# Designing a nanobody against a cupin barrel protein

The target was the Cupin 2 conserved barrel domain-containing protein from Candidatus Magasanikbacteria bacterium.

Target sequence: MAKREKNLERFIEIFAFTEDTSKQGRVLESVKVGDVYMSRLRIAPGVTTGNYYYSDTNVLMSVECGAVMMYCENVETKERIEMKVKPGEKLIEIGPKVARATKNIGKKDAILIFFSDKPLRSSTSFSYVVI

Starting nanobody, numbered sequentially along the chain: QVQLQESGGGLVQAGGSLRLSCVASGRISSSTIMVWFRQAPGKERKFVAAILVGVAIYAESVKGRFTISRDNAKNTVHLQMNSLKPEDTAVYYCHSRDIKTRERYWGKGTQVTVSS

This is the structural model for those sequences.
């Protein structure tokens, strides 16, 4: 049986991921640690996911496994960037009002890590077709 | 305002080890990601490693050889560099970035030279 959480965590802290499998071909896992949200995104080969922006969320991301094509558009200025990102190559900051979509262009699952100041799946996210 | 100061660089033979430190002069919030970058002469600055909320991420070229760690009580970030190669020769920069406030700071860098 489980001990009381205070005693179990006196010398360690445990944070459980919440899983989102609502979109085919990708799994998003998220957890809050202190004031920061950490998310892990697994994208199956050939799958494109995303096509949203946030009104108020800052996101830092890194590709940890696989290879992706990243598409970004600032929804206010319409400036657009498309770039290929390999594992460990870049740490990318995506601010509010920048829509993004990500396509796994490799033959194995791609894994991305995100850090954000608010949840990635929240009421301040808006659909926006980038690709 | 935060000032970042790197130390621990130097000359080392290939296969050797160095430990870099980055000390912050002011409080570093829990929403601040700490990052190491490096820049070889004539090349663009490249990502090496980052740590936020106890989670570390690494450039592919350093995985398994480098370990980033953070001591919040001392406002210090370390980069343990093992199995060093000549291609690791660069100026290493400490960088901080607060996700919530977007405050950003750079250190002045410390030279690492790996000889054959």

All structures and binding outcomes described here were predicted by computation rather than measured in a laboratory.

## 1. V53G, A56T, R97L, T101S

Following V53G, A56T, R97L and T101S, the target was predicted to be bound far more weakly than by the parent sequence. In the parent, binder R97 formed a salt bridge with target E93, and binder V53 packed against target V33 and V36. Binder A56 and T101 had no steady contacts. The mutant could not be placed reliably, so the lost charge and nonpolar surface were only likely causes.

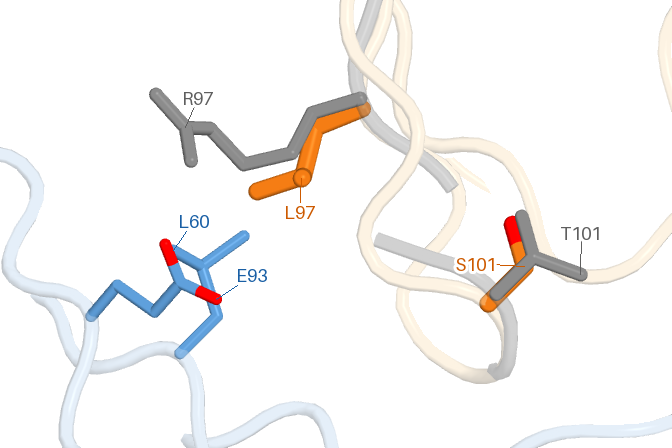
R97L and T101S with target L60 and E93, showing old side chains in gray, new ones in orange and target residues in blue. These views use one predicted model apiece and draw its polar contacts as dashes; the discussion ignores those that don't recur across predictions.

## 2. I33W, L52F, V53S, R102I

When I33W, L52F, V53S and R102I were modelled, the mutant came out far behind the parent sequence. Binder I33, L52 and V53 had together covered target L60, V36, F115 and V33, while binder R102 lay against target N58. No dependable complex emerged. The aromatic rings may have crowded this hydrophobic surface, and serine would have offered it little.

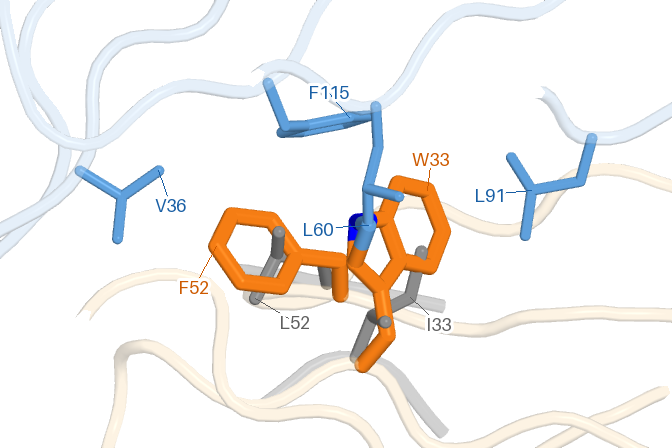
I33W and L52F beside target V36, L60, L91 and F115.

## 3. S31L, L52M, K100R, R102K

The binder received S31L, L52M, K100R and R102K, and the predicted outcome was an improvement in binding. Where binder S31 had only grazed target V36, leucine packed against target D35 and D117. Binder M52 kept the contacts with target V36 and F115. Binder K100 had rested on target D35, whereas arginine formed a salt bridge with target D117. Binder R102 had packed against target N58, whereas lysine hydrogen-bonded to it and formed a salt bridge with target E93.

Elsewhere, binder S30 gained contact with target D35, binder I99 left target F115, and binder R104 lost its salt bridge to target E93. Better pairing with the acidic residues plausibly outweighed these losses, although no substitution could be credited alone. This mutant became the parent sequence.

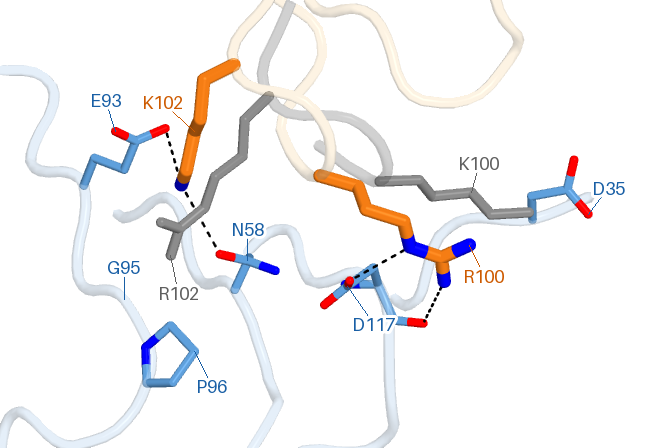
R102K and K100R among target residues including D35, N58, E93 and D117.

## 4. V35G

For mutant V35G, predicted affinity was far lower than for the parent sequence. Binder V35, in CDR1, had packed against target L91, and the glycine version had no convincing bound arrangement. This single substitution showed that the position mattered: removing the side chain probably left a gap and may also have loosened the nanobody's own strand.

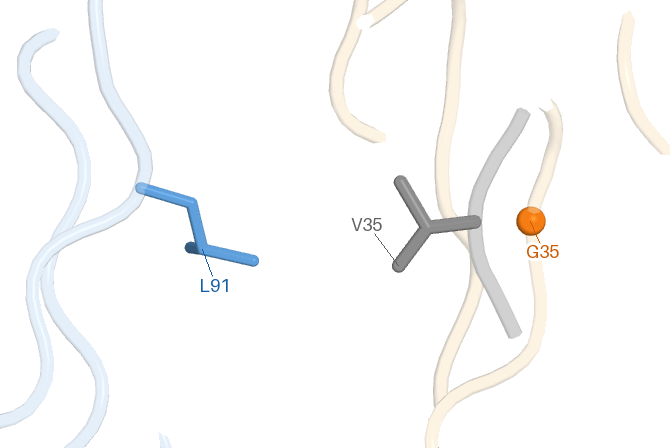
V35G next to target L91.

## 5. I33F, V55A, I57A, I99V

Due to I33F, V55A, I57A and I99V, the modelled interaction was severely undermined. Binder V55 and I57 had together covered target M38, S62, E64 and F115, while binder I33 and I99 shared target L60. The new contacts were uncertain, but trimming three side chains while enlarging a fourth could have spoiled the match between the surfaces.

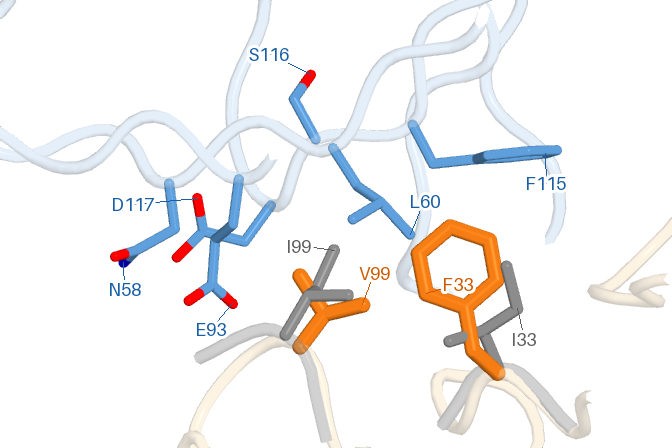
I99V and I33F laid onto the parent's pose, near target L60, F115, S116 and D117.

## 6. L31N, I33L, V53G, K102L

Once L31N, I33L, V53G and K102L were made, the binder was expected to grip far more loosely than the parent sequence. Its position on the target was unresolved. Leucine could not reproduce binder K102's hydrogen bond to target N58 or salt bridge to target E93. The other substitutions may have disturbed packing on target D35, L60 and V36.

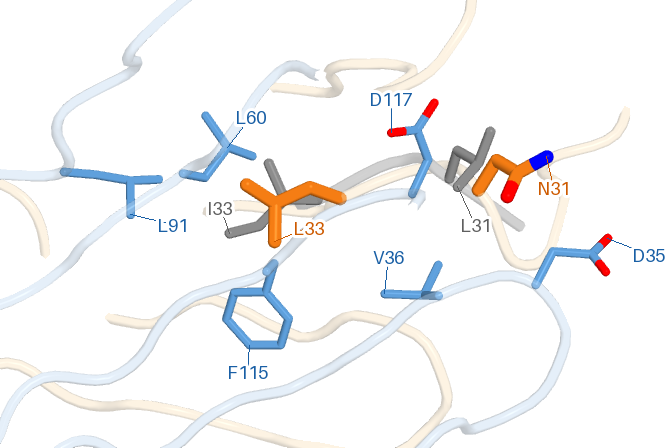
L31N and I33L with target D35, V36, L60 and D117.

## 7. M52L, R97L, R100E, K102L

Following M52L, R97L, R100E and K102L, predicted binding was much worse than with the parent sequence, and no trustworthy complex formed. M52L merely restored the starting residue over target V36 and F115. The rest removed the positive charges paired with target E93 and D117, and binder E100 would probably have repelled that aspartate. Charge mismatch was the likeliest explanation.

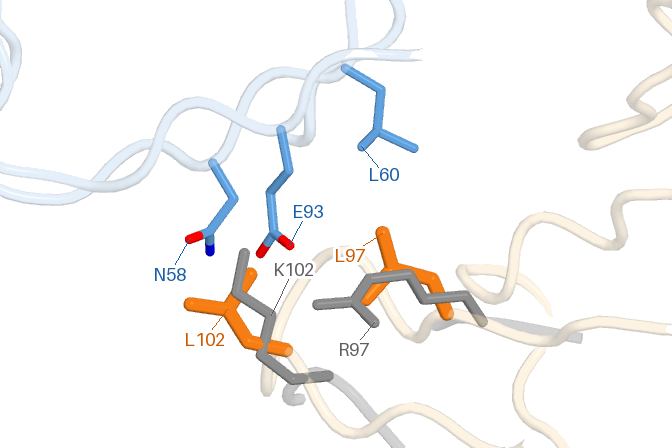
K102L and R97L with target N58, L60 and E93.

## 8. A50W

When A50W was tested computationally, it finished far behind the parent sequence. Binder A50 had only brushed target L91, and the tryptophan's contacts could not be established. A light contact need not mean spare room: the large indole ring probably did not fit between the proteins.

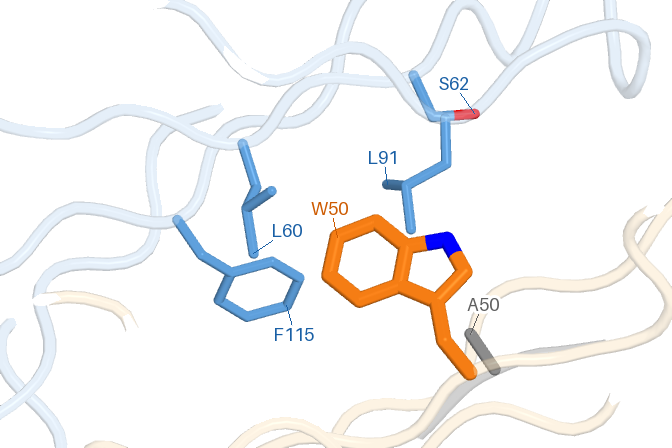
A50W with target L60, S62, L91 and F115.

## 9. S30I, L31A, I33F, V35P

CDR1 was changed by S30I, L31A, I33F and V35P, and the outcome was a steep decline in predicted binding. Isoleucine lacked the hydroxyl of binder S30, which had hydrogen-bonded to target D35, and alanine lacked binder L31's reach toward target D35 and D117. Phenylalanine and proline may have distorted the segment facing target L60 and L91. No reliable structure was available to check these ideas.

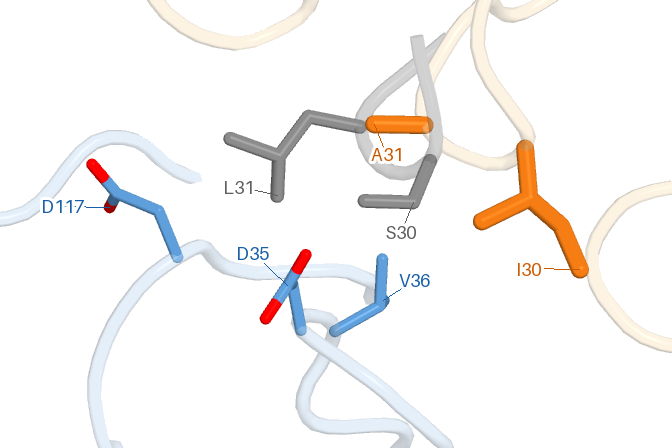
L31A and S30I superimposed on the parent's pose, with target D35, V36 and D117.

## 10. V55T, I57F, Y58K, R97Y

The mutant carrying V55T, I57F, Y58K and R97Y had much lower computed affinity than the parent sequence, with no settled binding mode. Tyrosine could not replace binder R97's salt bridge to target E93. Threonine added polarity where binder V55 had met target M38 and F115, and phenylalanine added bulk nearby. Any of these might have contributed; binder Y58 had made only marginal contact.

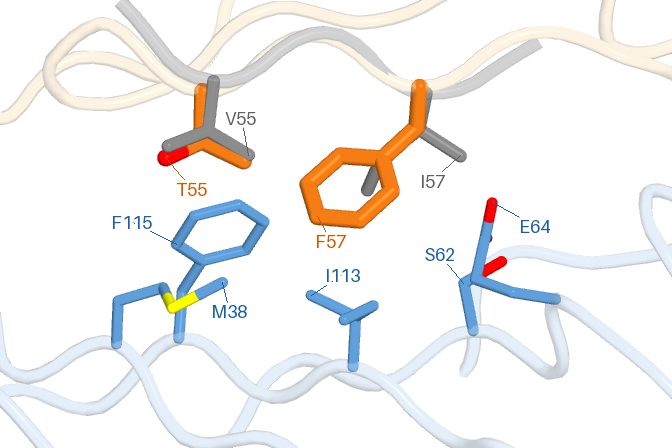
I57F and V55T laid onto the parent's pose, with target M38, S62, E64, I113 and F115.

## 11. S30D, I57N, Y58F, I99V

Owing to S30D, I57N, Y58F and I99V, the predicted interaction was greatly weakened. Binder S30's hydrogen-bond partner was target D35, so aspartate there risked repulsion. Asparagine put a polar group where binder I57 had met target F115, and valine shortened binder I99 beside target L60. These remained inferences, since the mutant's placement was doubtful.

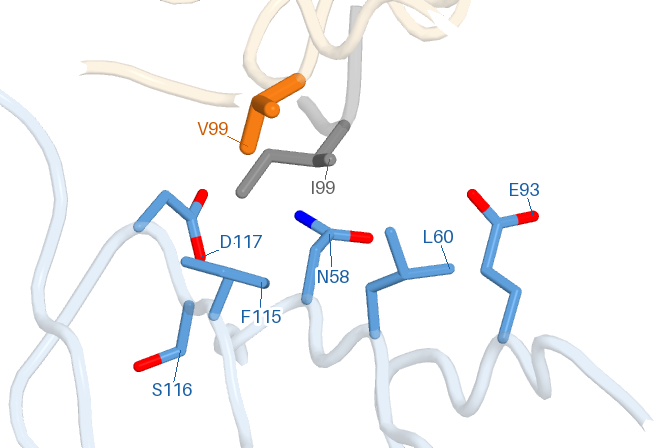
I99V overlaid on the parent's pose, with target N58, L60, S116 and D117.

## 12. I33P, V53N, Y58R, I99V

With I33P, V53N, Y58R and I99V in place, the modelled grip was far looser than that of the parent sequence. Binder I33 and I99 had contacted target L60, and binder V53 had sat on target V33, V36 and F115. The new interface could not be defined. Proline may have bent CDR1, while asparagine seemed poorly suited to a nonpolar patch.

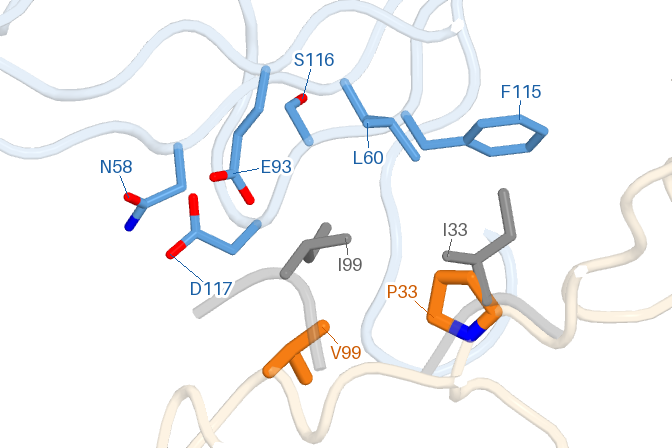
I99V and I33P set onto the parent's pose, with target L60, F115, S116 and D117.

## 13. I57L

Following I57L, the target was predicted to be bound better than by the parent sequence. Binder I57 had packed against target S62, E64 and F115, whereas L57 packed against target I113. Leucine matches isoleucine in size but branches farther from the backbone, which apparently let it trade partly polar surroundings for a better hydrophobic fit. The substitution was carried forward into the parent sequence.

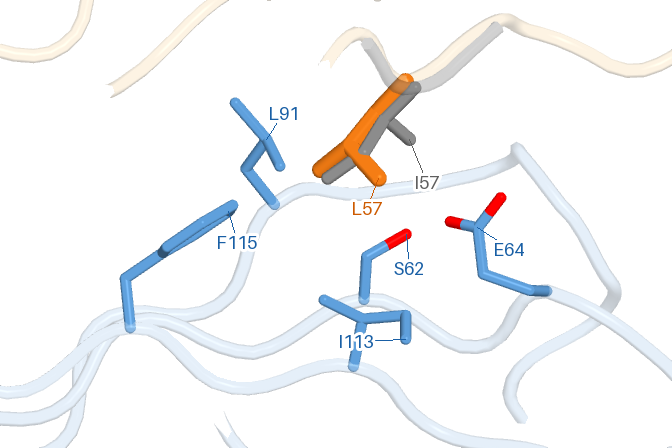
I57L with target S62, E64, L91, I113 and F115.

## 14. V35L, M52V, V55M, L57K

When V35L, M52V, V55M and L57K were modelled, the mutant fell far behind the parent sequence and found no clear seat on the target. The replaced residues had all touched hydrophobic partners, namely target L91, V36, M38, F115 and I113. Burying lysine's charge against target I113 was probably costly, though the other size changes could also have hurt.

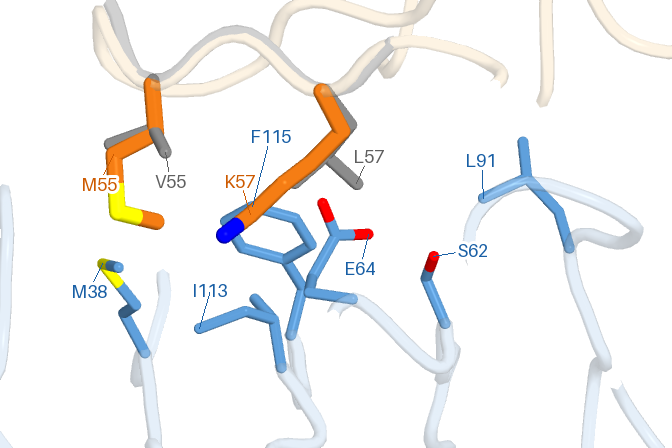
L57K and V55M laid onto the parent's pose, with target M38, E64, I113 and F115.

## 15. I33L, V53M, I99H, R100H

The substitutions I33L, V53M, I99H and R100H were introduced, and predicted binding declined sharply. Histidine is mostly uncharged at neutral pH, making it an unlikely replacement for binder R100 opposite target D117. It was also more polar than binder I99, which had shared target L60 with binder I33. The mutant's geometry was too uncertain to confirm either explanation.

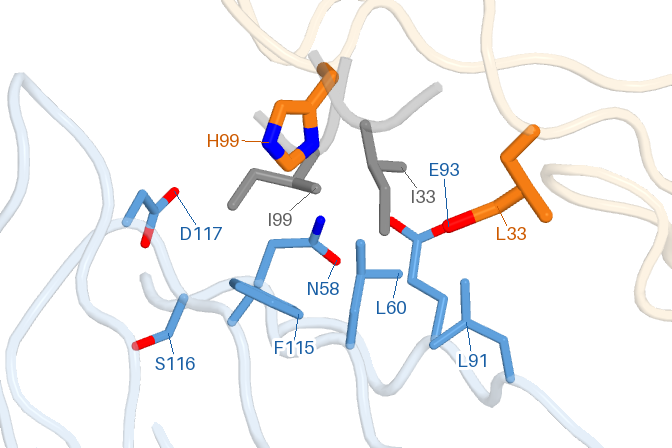
I99H and I33L with target L60, L91, S116 and D117.

## 16. I33L, L57I, Y58M, A59D

For the combination of I33L, L57I, Y58M and A59D, expected affinity was far below that of the parent sequence, and no credible complex was obtained. L57I reversed the favorable substitution facing target I113, and I33L reshaped the side chain on target L60. Binder Y58 and A59 had only skimmed target G88, so their contacts explained little.

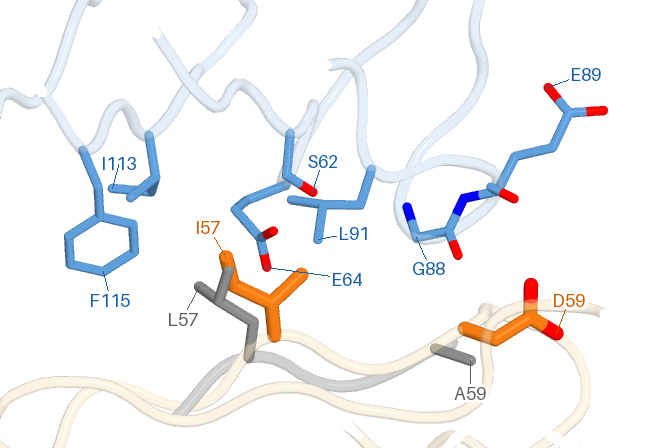
L57I and A59D with target E64, G88, E89, I113 and F115.

## 17. V53A, A56G, E103R, R104S

Due to V53A, A56G, E103R and R104S, the predicted interaction was reinforced. Binder A53 kept valine's contacts with target V33 and V36 but no longer reached target F115, and binder I99 lost contact with target D117. Binder positions 56, 103 and 104 had no consistent contacts before or after. The contacts therefore did not explain the gain. All four substitutions joined the parent sequence.

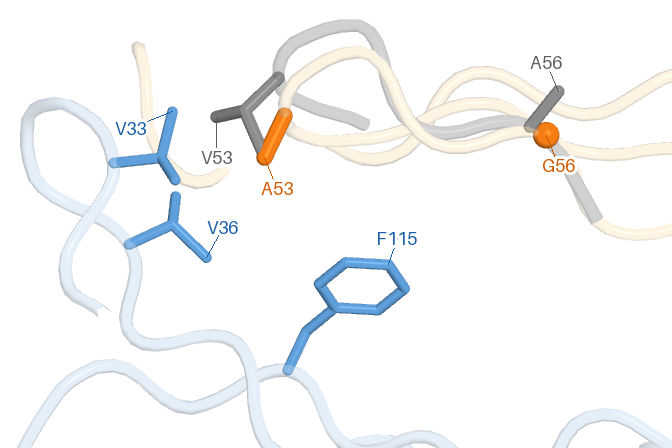
V53A and A56G with target V33, V36 and F115.

## 18. L57T, Y58H, A59E, I99W

Once L57T, Y58H, A59E and I99W were made, the binder was predicted to hold on far more loosely than the parent sequence, with no well-defined orientation. Threonine offered less nonpolar surface where binder L57 had covered target I113 and F115. Tryptophan may have been too large for binder I99's place against target L60 and S116.

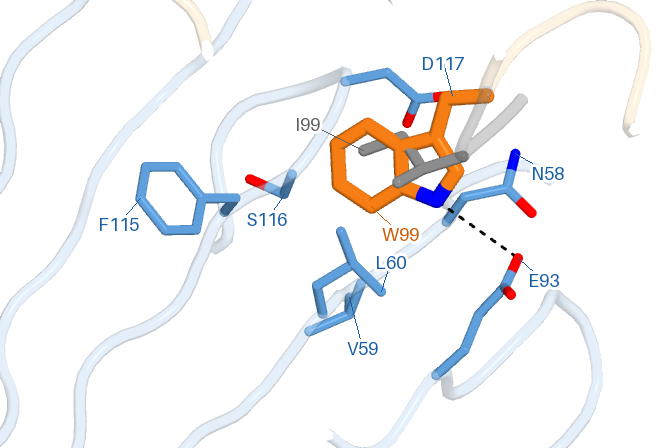
I99W with target N58, L60, F115, S116 and D117.

## The resulting design

The best design was mutant 17, with predicted binding far better than that of the starting nanobody. It carried S31L, L52M, V53A, A56G, I57L, K100R, R102K, E103R and R104S, and its interface was modelled with confidence.

Final sequence: QVQLQESGGGLVQAGGSLRLSCVASGRISSLTIMVWFRQAPGKERKFVAAIMAGVGLYAESVKGRFTISRDNAKNTVHLQMNSLKPEDTAVYYCHSRDIRTKRSYWGKGTQVTVSS

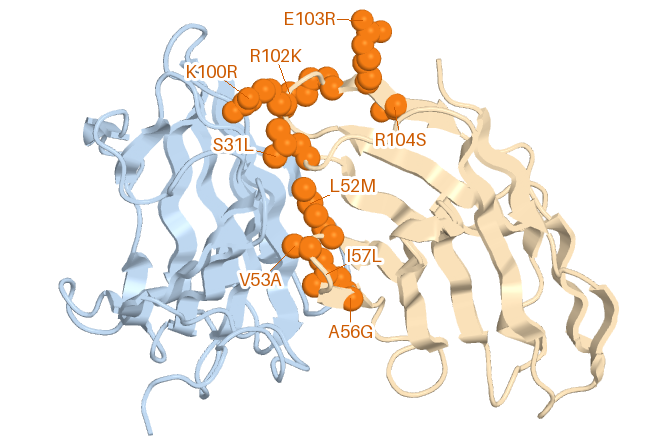
The whole final complex, with the target in pale blue, the binder in pale orange and side chains that differ from the start as orange spheres.

## What this target wants from a binder

The predictions favored closely fitted, mostly aliphatic side chains over the target's hydrophobic strands. Binder I33 and I99 covered target L60, while binder V35 and framework F47 covered target L91. In CDR2, binder M52, A53 and V55 spread across target V33, V36 and F115. At binder position 57, leucine reached target I113 and outperformed isoleucine, the only gain traced to a single substitution.

Around this core, the predictions favored positive charges facing acids: binder R97 and K102 with target E93, and binder R100 with target D117. Binder S30 and K102 supplied hydrogen bonds to target D35 and N58, respectively, and binder L31 packed against target D35, V36 and D117.

The clearest things to avoid were glycine at binder position 35 and tryptophan at 50, each strongly disfavored alone. With less certainty, because the substitutions came in groups, the predictions also argued against removing the salt bridges, placing acids opposite target D35 or D117, putting polar groups on the hydrophobic patch, and replacing binder I33 or I99.